Substitutions in an antibody Fv against a regulator of competence-specific genes

The target is the regulator of competence-specific genes from Comamonadaceae.

Target sequence, possibly a single domain: MTPPPASLPGLDPLARHMLARAGIHSLQELRALGSVEAYVRAQAANVHVGLPLLWSLEAVLTGQPWRQVEREHRARLLRALACTPRQACARTSKTIAARA

Starting Fv, numbered sequentially along each chain: VH: DVQLQESGPSLVKPSQTLSLTCSVTGDLIIFIGWSWIRKFPGNRLEYMGFVNVRGRTFYNPSLKSRISITRDTSKNQYYLDLNSVTTEDTATYYCANSIFEYWGQGTLVTVSA VL: DIVLTQSPATLSVTPGNSVSLSCRASQSDIRLLHWYQQKSHESPRLLIKYASQRQSGIPSRFSGSGSGTDFTLSINSVETEDFGMYFCQQAETRNLTFGGGTKLEIK

Predicted structure:
């Protein structure tokens, strides 16, 4: 029972529900995947998934408030999201910079 | 400020392919999923499908053999192709983001000989 | 497919009165249930997400409740701009479905 007083503390029940549908049930699983891959899996399993989930996942992993993650880590996380394992980053640095 | 705009023909003949474009401004399409929805005469809404953050798609099974959703990340656009249309495909077509917070204005497509 | 049954089909109301719109799901344990308003000649507008969370910018007279199979959209003190169509939607599966809608019209 140690991993979950709320199996994914720092996430509201709806976020936990969407992660469960993607096969992510614990902080240990989330930590193993990282925030970006967990977000991609959540998007694959659910339609109603937006960037606030990505901020919240990173927030859980780093112990920071999610608004701080959005302010301070947005560009890094979006850059990581734009990359795929099979290809280098698909978006130009100019496009990512304009968003950051 | 995110804006979506559908574009494409308003009239399509039976058996042809209906092709629509959704142009997105104010956000990049690679960071969330994007959907197509249509509204038939009589106010019935039908979810058609989406394309996700990695370009993978899901299609409504009732449309699976006829529908294609694609995107062009360099133009920040995504597309609907619906093959072999009939008059039953007459509807107003909407693009929307995956959380349905932002919708295009809708475009009426009439399928008629 | 998850079928959403909305009732009533049409609801006539005098502005200032309160109403409740029903959405019943054919499958239990629905958590991703959303409500939309669509006025004539407009796109759908998200009102309530996840059964009960009001979307930013939506007036407080709109509220959602329910869980499992039975969901309600409540409008306290209906205003003239509230007339139009209301749809529920489930996103519990990737094959999203909408209810048939309730038309809210002036009495």
């Amino acid at each position: 029972m140690t991993p979950p007083p709320a199996s994914l503390p720092g996430l509201d029940p709806l976020a936990r529900h969407m992660l469960a549908r993607a096969g992510i049930h614990s902080l240990q699983e989330l930590r193993a995947l990282g925030s970006v891959e967990a977000y991609v899996r959540a998007q694959a399993a659910n339609v109603h998934v937006g960037l606030p989930l990505l901020w919240s996942l990173e927030a859980v992993l780093t112990g920071q408030p999610w608004r701080q993650v959005e302010r301070e880590h947005r560009a890094r996380l979006l850059r990581a999201l734009a990359c795929t394992p099979r290809q280098a980053c698909a978006r130009t640095s100019k496009t990512i910079a304009a968003r950051a | 400020d995110v804006q979506l705009q559908e574009s494409g023909p308003s009239l399509v003949k039976p058996s042809q392919t209906l092709s629509l474009t959704c142009s997105v401004t104010g956000d990049l399409i690679i960071f969330i999923g994007w959907s197509w929805i249509r509204k038939f005469p009589g106010n019935r809404l039908e979810y058609m499908g989406f394309v996700n953050v990695r370009g993978r798609t899901f299609y409504n099974p009732s449309l699976k053999s006829r529908i294609s959703i694609t995107r062009d990340t360099s133009k920040n656009q995504y597309y609907l192709d619906l093959n072999s249309v009939t008059t039953e495909d007459t509807a107003t077509y909407y693009c929307a983001n995956s959380i349905f917070e932002y919708w295009g204005q809708g475009t009426l497509v009439t399928v008629s000989a | 497919d998850i079928v959403l049954t909305q009732s009533p089909a049409t609801l006539s109301v005098t502005p200032g009165n309160s109403v409740s719109l029903s959405c019943r799901a054919s499958q239990s344990d629905i958590r991703l249930l959303h409500w939309y308003q669509q006025k004539s000649h407009e796109s759908p507008r998200l009102l309530i997400k996840y059964a009960s969370q009001r979307q930013s910018g939506i007036p407080s007279r709109f509220s959602g409740s329910g869980s499992g199979t039975d969901f309600t959209l409540s409008i306290n003190s209906v205003e003239t701009e509230d007339f139009g169509m209301y749809f529920c939607q489930q996103a519990e599966t990737r094959n999203l479905t909408f209810g048939g809608g309730t038309k809210l019209e002036i009495k």

Every structure and outcome here comes from structure prediction, and no binding has been measured.

1. Changing heavy-chain arginine 54 to isoleucine, in CDR-H2, gives a poorer predicted binder than the starting baseline. Both side chains rest against target Val40, but light-chain Arg94 loses its hydrogen bond to the target Ala44 backbone and its contact with target Ala45. Nonpolar contact alone seems insufficient at position 54, where arginine also offers reach and charge. Arg54 stays.

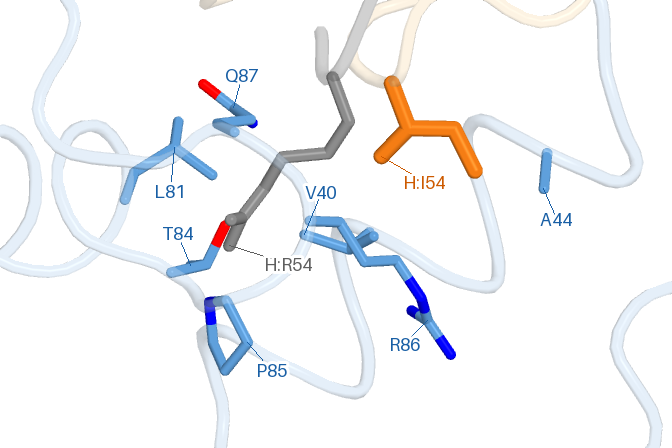
Heavy-chain arginine 54 to isoleucine, with the old side chain gray, the new one orange, and target residues including Val40, Leu81 and Thr84 blue. Each close-up shows one of several predicted models, with close polar atoms joined by dashes; the text goes by what most predictions agree on, which may be fewer bonds.

2. With heavy-chain phenylalanine 31 to serine, in CDR-H1, the modelled interaction gets weaker. The backbone still hydrogen-bonds to target Tyr39, but the ring's contacts with target Leu51, Leu78 and Leu81 vanish. A small polar side chain probably cannot cover this hydrophobic patch, and polar contacts gained elsewhere do not rescue the design. The baseline keeps Phe31.

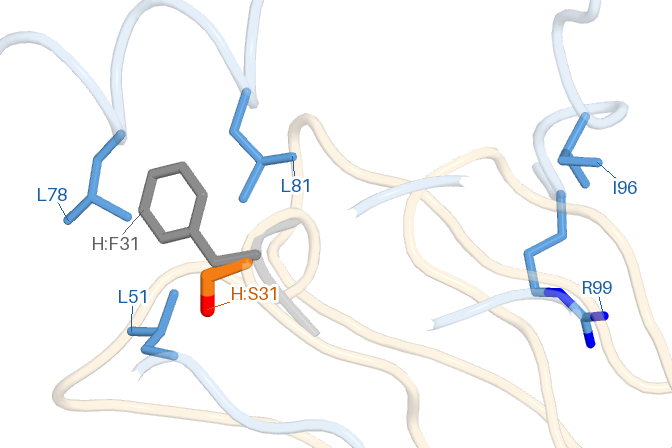
Heavy-chain phenylalanine 31 to serine, with target Leu51, Leu78 and Leu81.

3. Heavy-chain isoleucine 32 to threonine, in CDR-H1, is predicted to boost binding. Isoleucine lies against target Gly50, whereas threonine forms a hydrogen bond with the backbone of target Val49. A hydroxyl plausibly suits this stretch of main chain better than a hydrocarbon, even though heavy-chain Ser98 loses its bond to the target Val47 backbone. Thr32 enters the baseline.

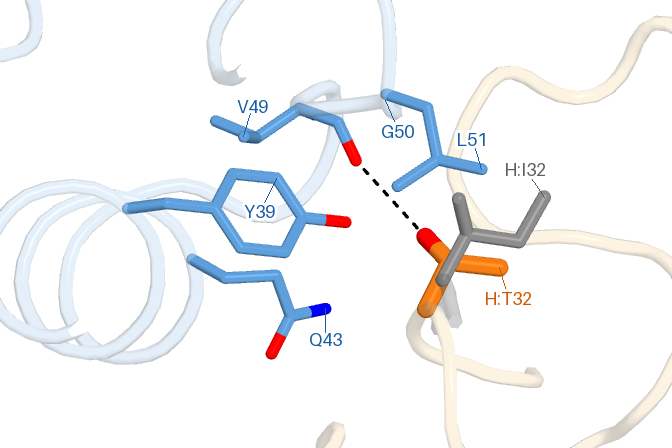
Heavy-chain isoleucine 32 to threonine, with target Val49, Gly50 and Leu51.

4. The design carrying heavy-chain glycine 33 to methionine underperforms in silico. This CDR-H1 glycine only grazes target Gln43, while methionine settles against both Gln43 and Val47. However, heavy-chain Ile30 loses target Ala82, and heavy-chain Phe31 loses target Leu51. The added bulk may displace the loop from its hydrophobic contacts, so Gly33 is retained.

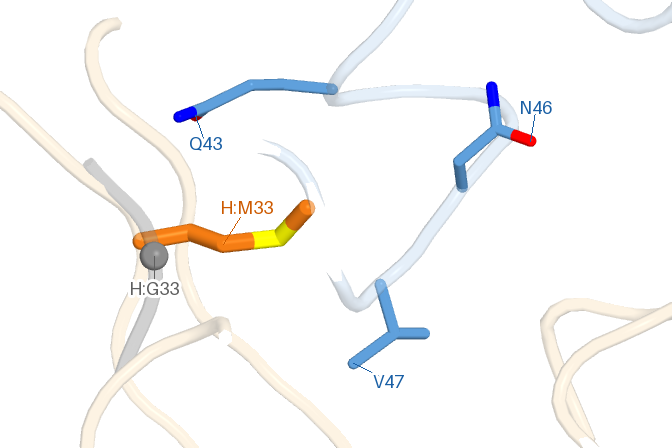
Heavy-chain glycine 33 to methionine, with target Gln43, Asn46 and Val47.

5. Heavy-chain glycine 26 to serine, in CDR-H1, is predicted to diminish binding. The glycine backbone hydrogen-bonds to target Arg99, but serine holds no consistent contact. Heavy-chain Val53 also loses target Val40, and heavy-chain Ser98 loses its bond to the target Val49 backbone. Glycine may permit a loop shape that serine disfavors. The substitution is dropped.

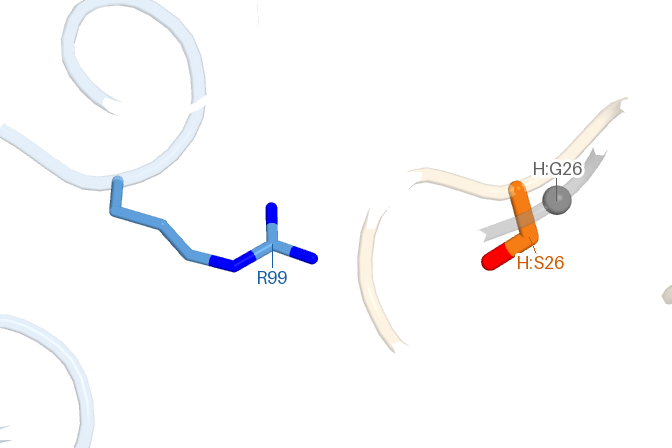
Heavy-chain glycine 26 to serine, with target Arg99.

6. The modelled interaction gets weaker on changing heavy-chain valine 53 to alanine, in CDR-H2. Valine sits against target Val40, while alanine makes only glancing contact with target Gln43. With no other contacts changing, the likely cause is the lost nonpolar fit between the two valines. Val53 remains.

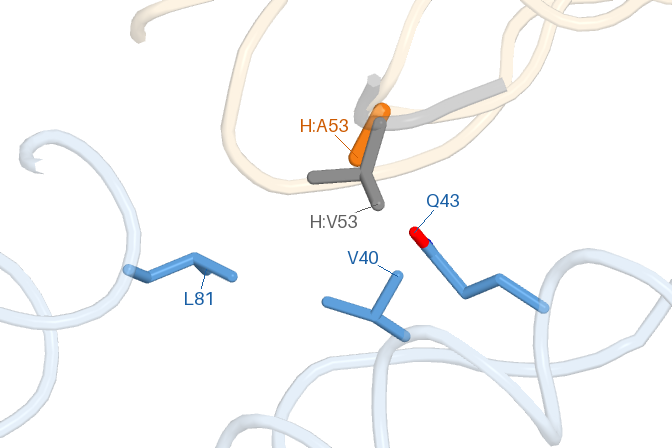
Heavy-chain valine 53 to alanine, with target Val40, Gln43 and Leu81.

7. Light-chain arginine 31 to lysine, in CDR-L1, leaves predicted binding about the same. Either residue leans on target His17, and light-chain Leu32 now reaches that histidine too. Both side chains are long, flexible and positively charged, which may make them interchangeable here. The baseline keeps Arg31.

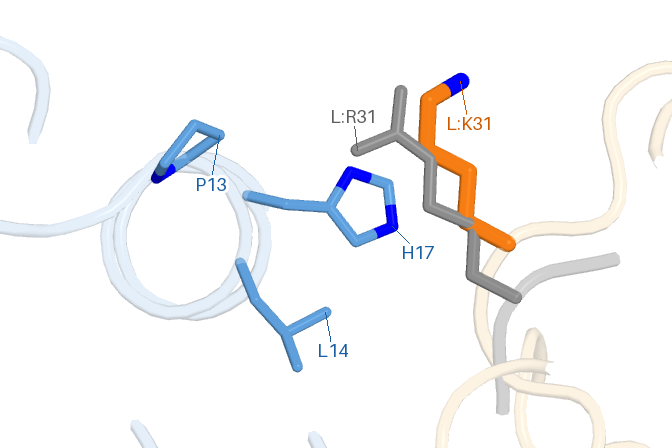
Light-chain arginine 31 to lysine, with target Pro13, Leu14 and His17.

8. Changing heavy-chain glycine 33 to glutamate gives a far poorer predicted binder. Glycine lightly brushes target Gln43, but the glutamate design cannot be placed reliably on the target, so its contacts are unknown. Taken with the methionine result, this suggests little room at this CDR-H1 position, and burying a charge could add a further cost. Gly33 stays.

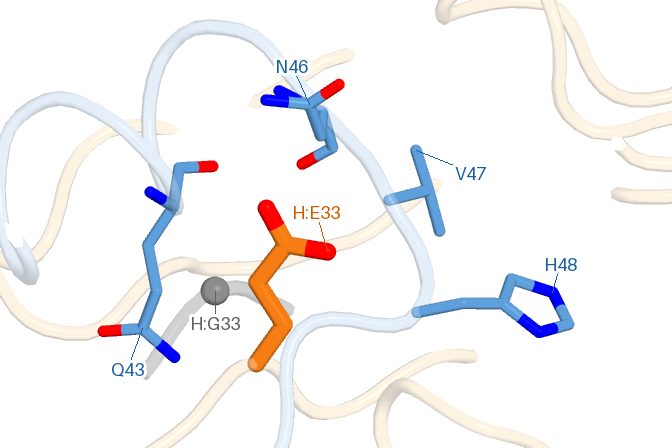
Heavy-chain glycine 33 to glutamate, with target Gln43, Asn46, Val47 and His48.

9. The design with light-chain threonine 93 to isoleucine, in CDR-L3, roughly matches the baseline in silico. Both residues merely skim target Arg21, suggesting that the hydroxyl contributes little. Heavy-chain Arg54 gains a hydrogen bond to the target Cys83 backbone and light-chain Glu92 a salt bridge with target Arg21, without evident benefit. The substitution is not carried forward.

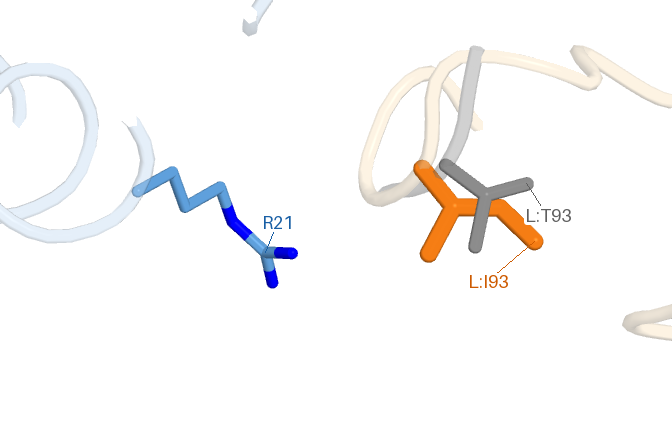
Light-chain threonine 93 to isoleucine, with target Arg21.

10. Heavy-chain phenylalanine 100 to leucine, in CDR-H3, underperforms in silico. The ring spans target Val47 and His48, whereas leucine reaches only His48. Heavy-chain Ser98 picks up contact with target Val47, including a hydrogen bond to its backbone, but this apparently cannot replace the broad aromatic surface. Phe100 is kept.

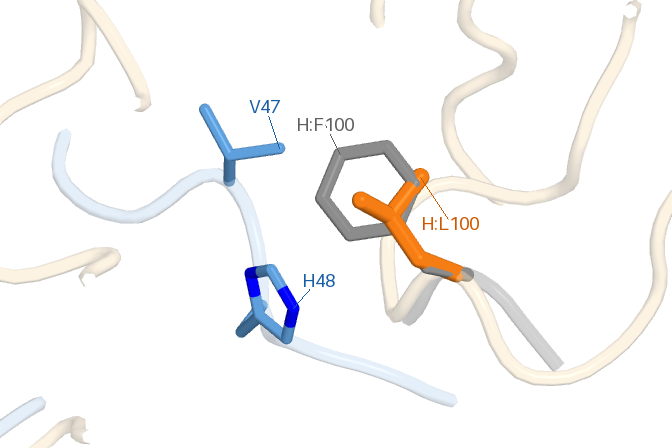
Heavy-chain phenylalanine 100 to leucine, with target Val47 and His48.

11. Changing heavy-chain arginine 54 to serine is predicted to diminish binding. In the current baseline, arginine lies along target Val40 and Thr84 and hydrogen-bonds to the target Leu81 backbone. Serine trades all of this for contact with target Arg86. Since isoleucine also falls short, the position seems to need both length and a polar tip. Arg54 remains.

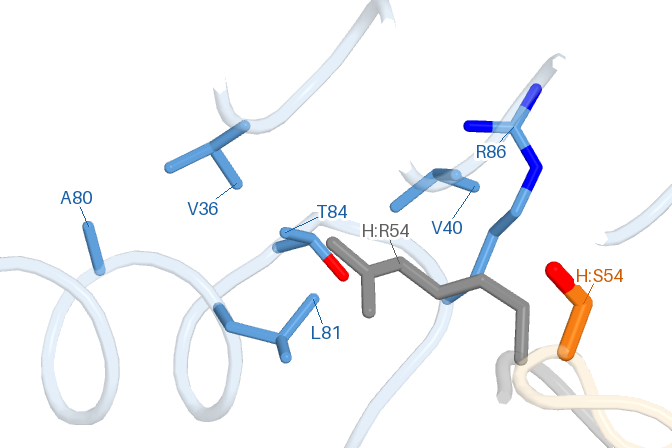
Heavy-chain arginine 54 to serine, with target Val40, Leu81, Thr84 and Arg86.

12. With heavy-chain asparagine 52 to threonine, in CDR-H2, the modelled interaction gets stronger. Asparagine hardly engages target Gln43 and Ala44, while threonine fits against Ala44, plausibly because its methyl group suits that small nonpolar side chain. Salt bridges also form from heavy-chain Arg54 to target Glu37 and from light-chain Glu92 to target Arg21, although light-chain Ala91 loses target His48. Thr52 joins heavy-chain Thr32 in the baseline.

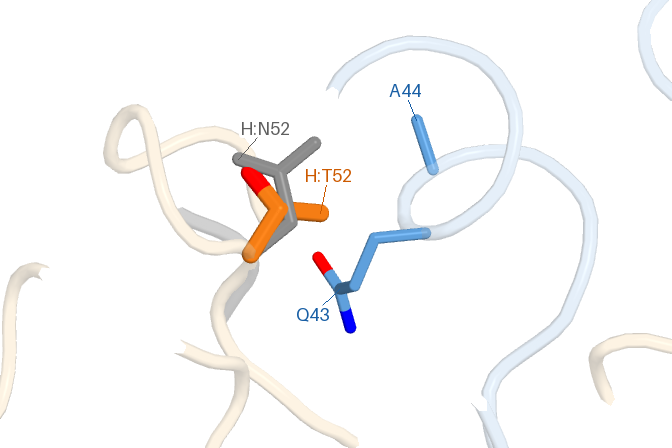
Heavy-chain asparagine 52 to threonine, with target Gln43 and Ala44.

13. Predicted binding is essentially unchanged by light-chain leucine 32 to phenylalanine, in CDR-L1. Leucine has only marginal contact with target Met18, Arg21 and Asn46, while the larger ring presses against target His17, Met18 and Asn46. Light-chain Tyr50 gains a hydrogen bond to the target His48 backbone, and light-chain Arg94 loses target Ala45. The contacts do not explain why the fuller fit brings no gain. Leu32 stays.

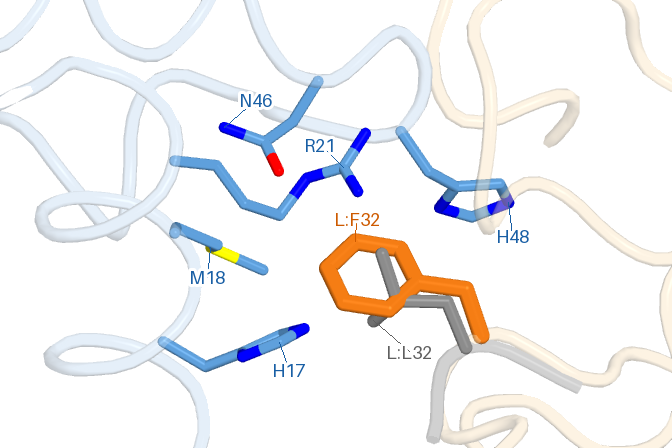
Light-chain leucine 32 to phenylalanine, with target His17, Met18 and Asn46.

14. Light-chain threonine 93 to glycine, in CDR-L3, outperforms the baseline in silico. A faint contact with target Arg21 gives way to a hydrogen bond between the glycine backbone and that of target Val47. Glycine's flexibility probably lets the two main chains meet. Heavy-chain Ser98 also bonds to the Val47 backbone, heavy-chain Phe58 reaches target Ala44, and light-chain Leu32 reaches target His48. In exchange, heavy-chain Phe100 leaves that histidine, and the light-chain Glu92 backbone releases target Arg21. Gly93 is carried forward.

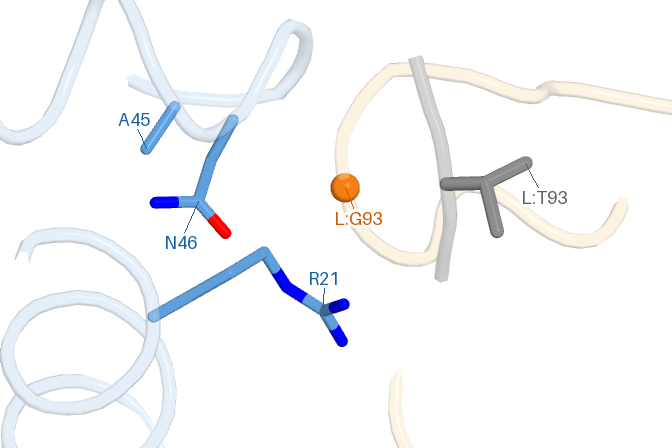
Light-chain threonine 93 to glycine, with target Arg21, Ala45 and Asn46.

15. Changing light-chain glycine 93 to methionine yields a poorer predicted binder. The main-chain bond to target Val47 disappears, and methionine only grazes target Arg21. Several accompanying changes reverse, with heavy-chain Phe58 losing target Ala44 and heavy-chain Ser98 losing target Val47. Threonine, isoleucine and methionine all sit similarly here, suggesting that the advantage lies in having no side chain. The baseline keeps Gly93.

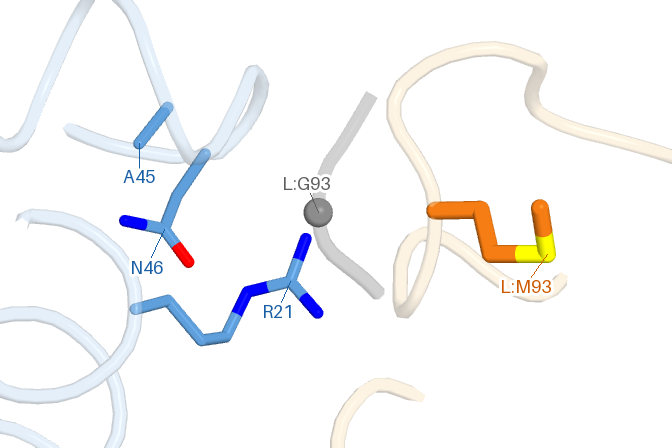
Light-chain glycine 93 to methionine, with target Arg21, Ala45 and Asn46.

16. The modelled interaction gets weaker with heavy-chain isoleucine 30 to tryptophan, in CDR-H1. Isoleucine nestles against target Ala82 and Ala90, but tryptophan finds no lasting contact, perhaps because its ring is too large for the site. CDR-H2 contacts shift as well: heavy-chain Thr52 and Val53 leave target Ala44 and Val40, respectively, for target Gln43. Ile30 is retained.

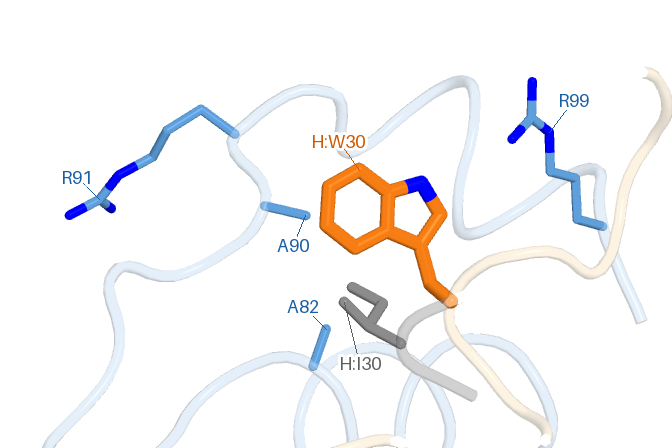
Heavy-chain isoleucine 30 to tryptophan, with target Ala82, Ala90, Arg91 and Arg99.

17. Heavy-chain aspartate 27 to phenylalanine, in CDR-H1, gives a comparable predicted binder. Aspartate has no stable target contact in this baseline, while phenylalanine meets target Leu51. That hydrophobic gain may be offset by light-chain Arg94 losing its contact with target Val47. The substitution is not adopted.

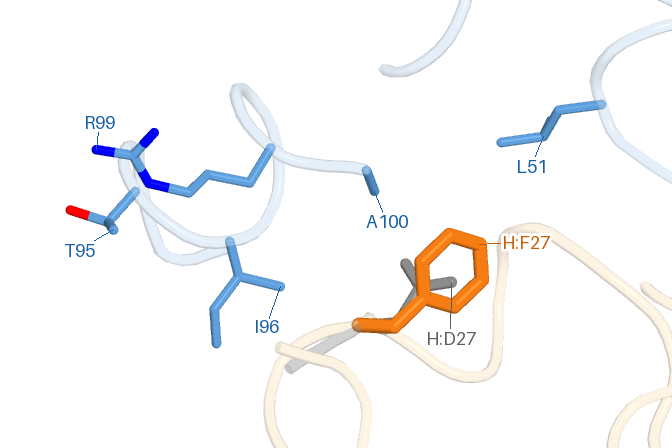
Heavy-chain aspartate 27 to phenylalanine, with target Leu51, Thr95, Ile96 and Arg99.

Design 14 is the best overall, a far better predicted binder than the start, with a confidently modelled interface. It combines heavy-chain isoleucine 32 to threonine, heavy-chain asparagine 52 to threonine and light-chain threonine 93 to glycine.

Final sequence: VH: DVQLQESGPSLVKPSQTLSLTCSVTGDLIIFTGWSWIRKFPGNRLEYMGFVTVRGRTFYNPSLKSRISITRDTSKNQYYLDLNSVTTEDTATYYCANSIFEYWGQGTLVTVSA VL: DIVLTQSPATLSVTPGNSVSLSCRASQSDIRLLHWYQQKSHESPRLLIKYASQRQSGIPSRFSGSGSGTDFTLSINSVETEDFGMYFCQQAEGRNLTFGGGTKLEIK

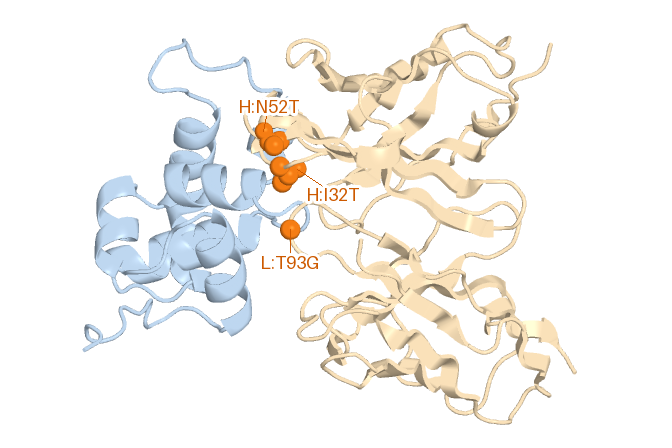
The whole final complex, with the target pale blue, the binder pale orange and the side chains that differ from the start as orange spheres.

The predictions favor a binder that surrounds the target loop from Val47 to Val49 with nonpolar surface and hydrogen-bonds to its backbone. Heavy-chain Tyr47, Phe50 and Phe100 and light-chain Leu96 enclose target Val47, while heavy-chain Ile99 and light-chain His34 and Tyr50 help hold target His48. Small residues, heavy-chain Ser98 and light-chain Gly93, bond to the loop's main chain. Threonine is also preferred to isoleucine at heavy-chain 32, although its bond to target Val49 is not evident in the final model.

On the neighboring helices, the predictions favor an aromatic ring at heavy-chain 31 for target Leu78 and Leu81, and compact branched side chains at heavy-chain 30, 52 and 53 for target Ala82, Ala44 and Val40, respectively. Complementary charges pair heavy-chain Arg54 with target Glu37 and light-chain Glu92 with target Arg21. Light-chain 31 and 32 and heavy-chain 27 tolerate the substitutions tried. The changes to avoid, by these predictions, are adding side chains at heavy-chain Gly26, heavy-chain Gly33 (especially glutamate) or light-chain Gly93, putting a bulky ring at heavy-chain 30, and shrinking heavy-chain Phe31, Val53, Arg54 or Phe100.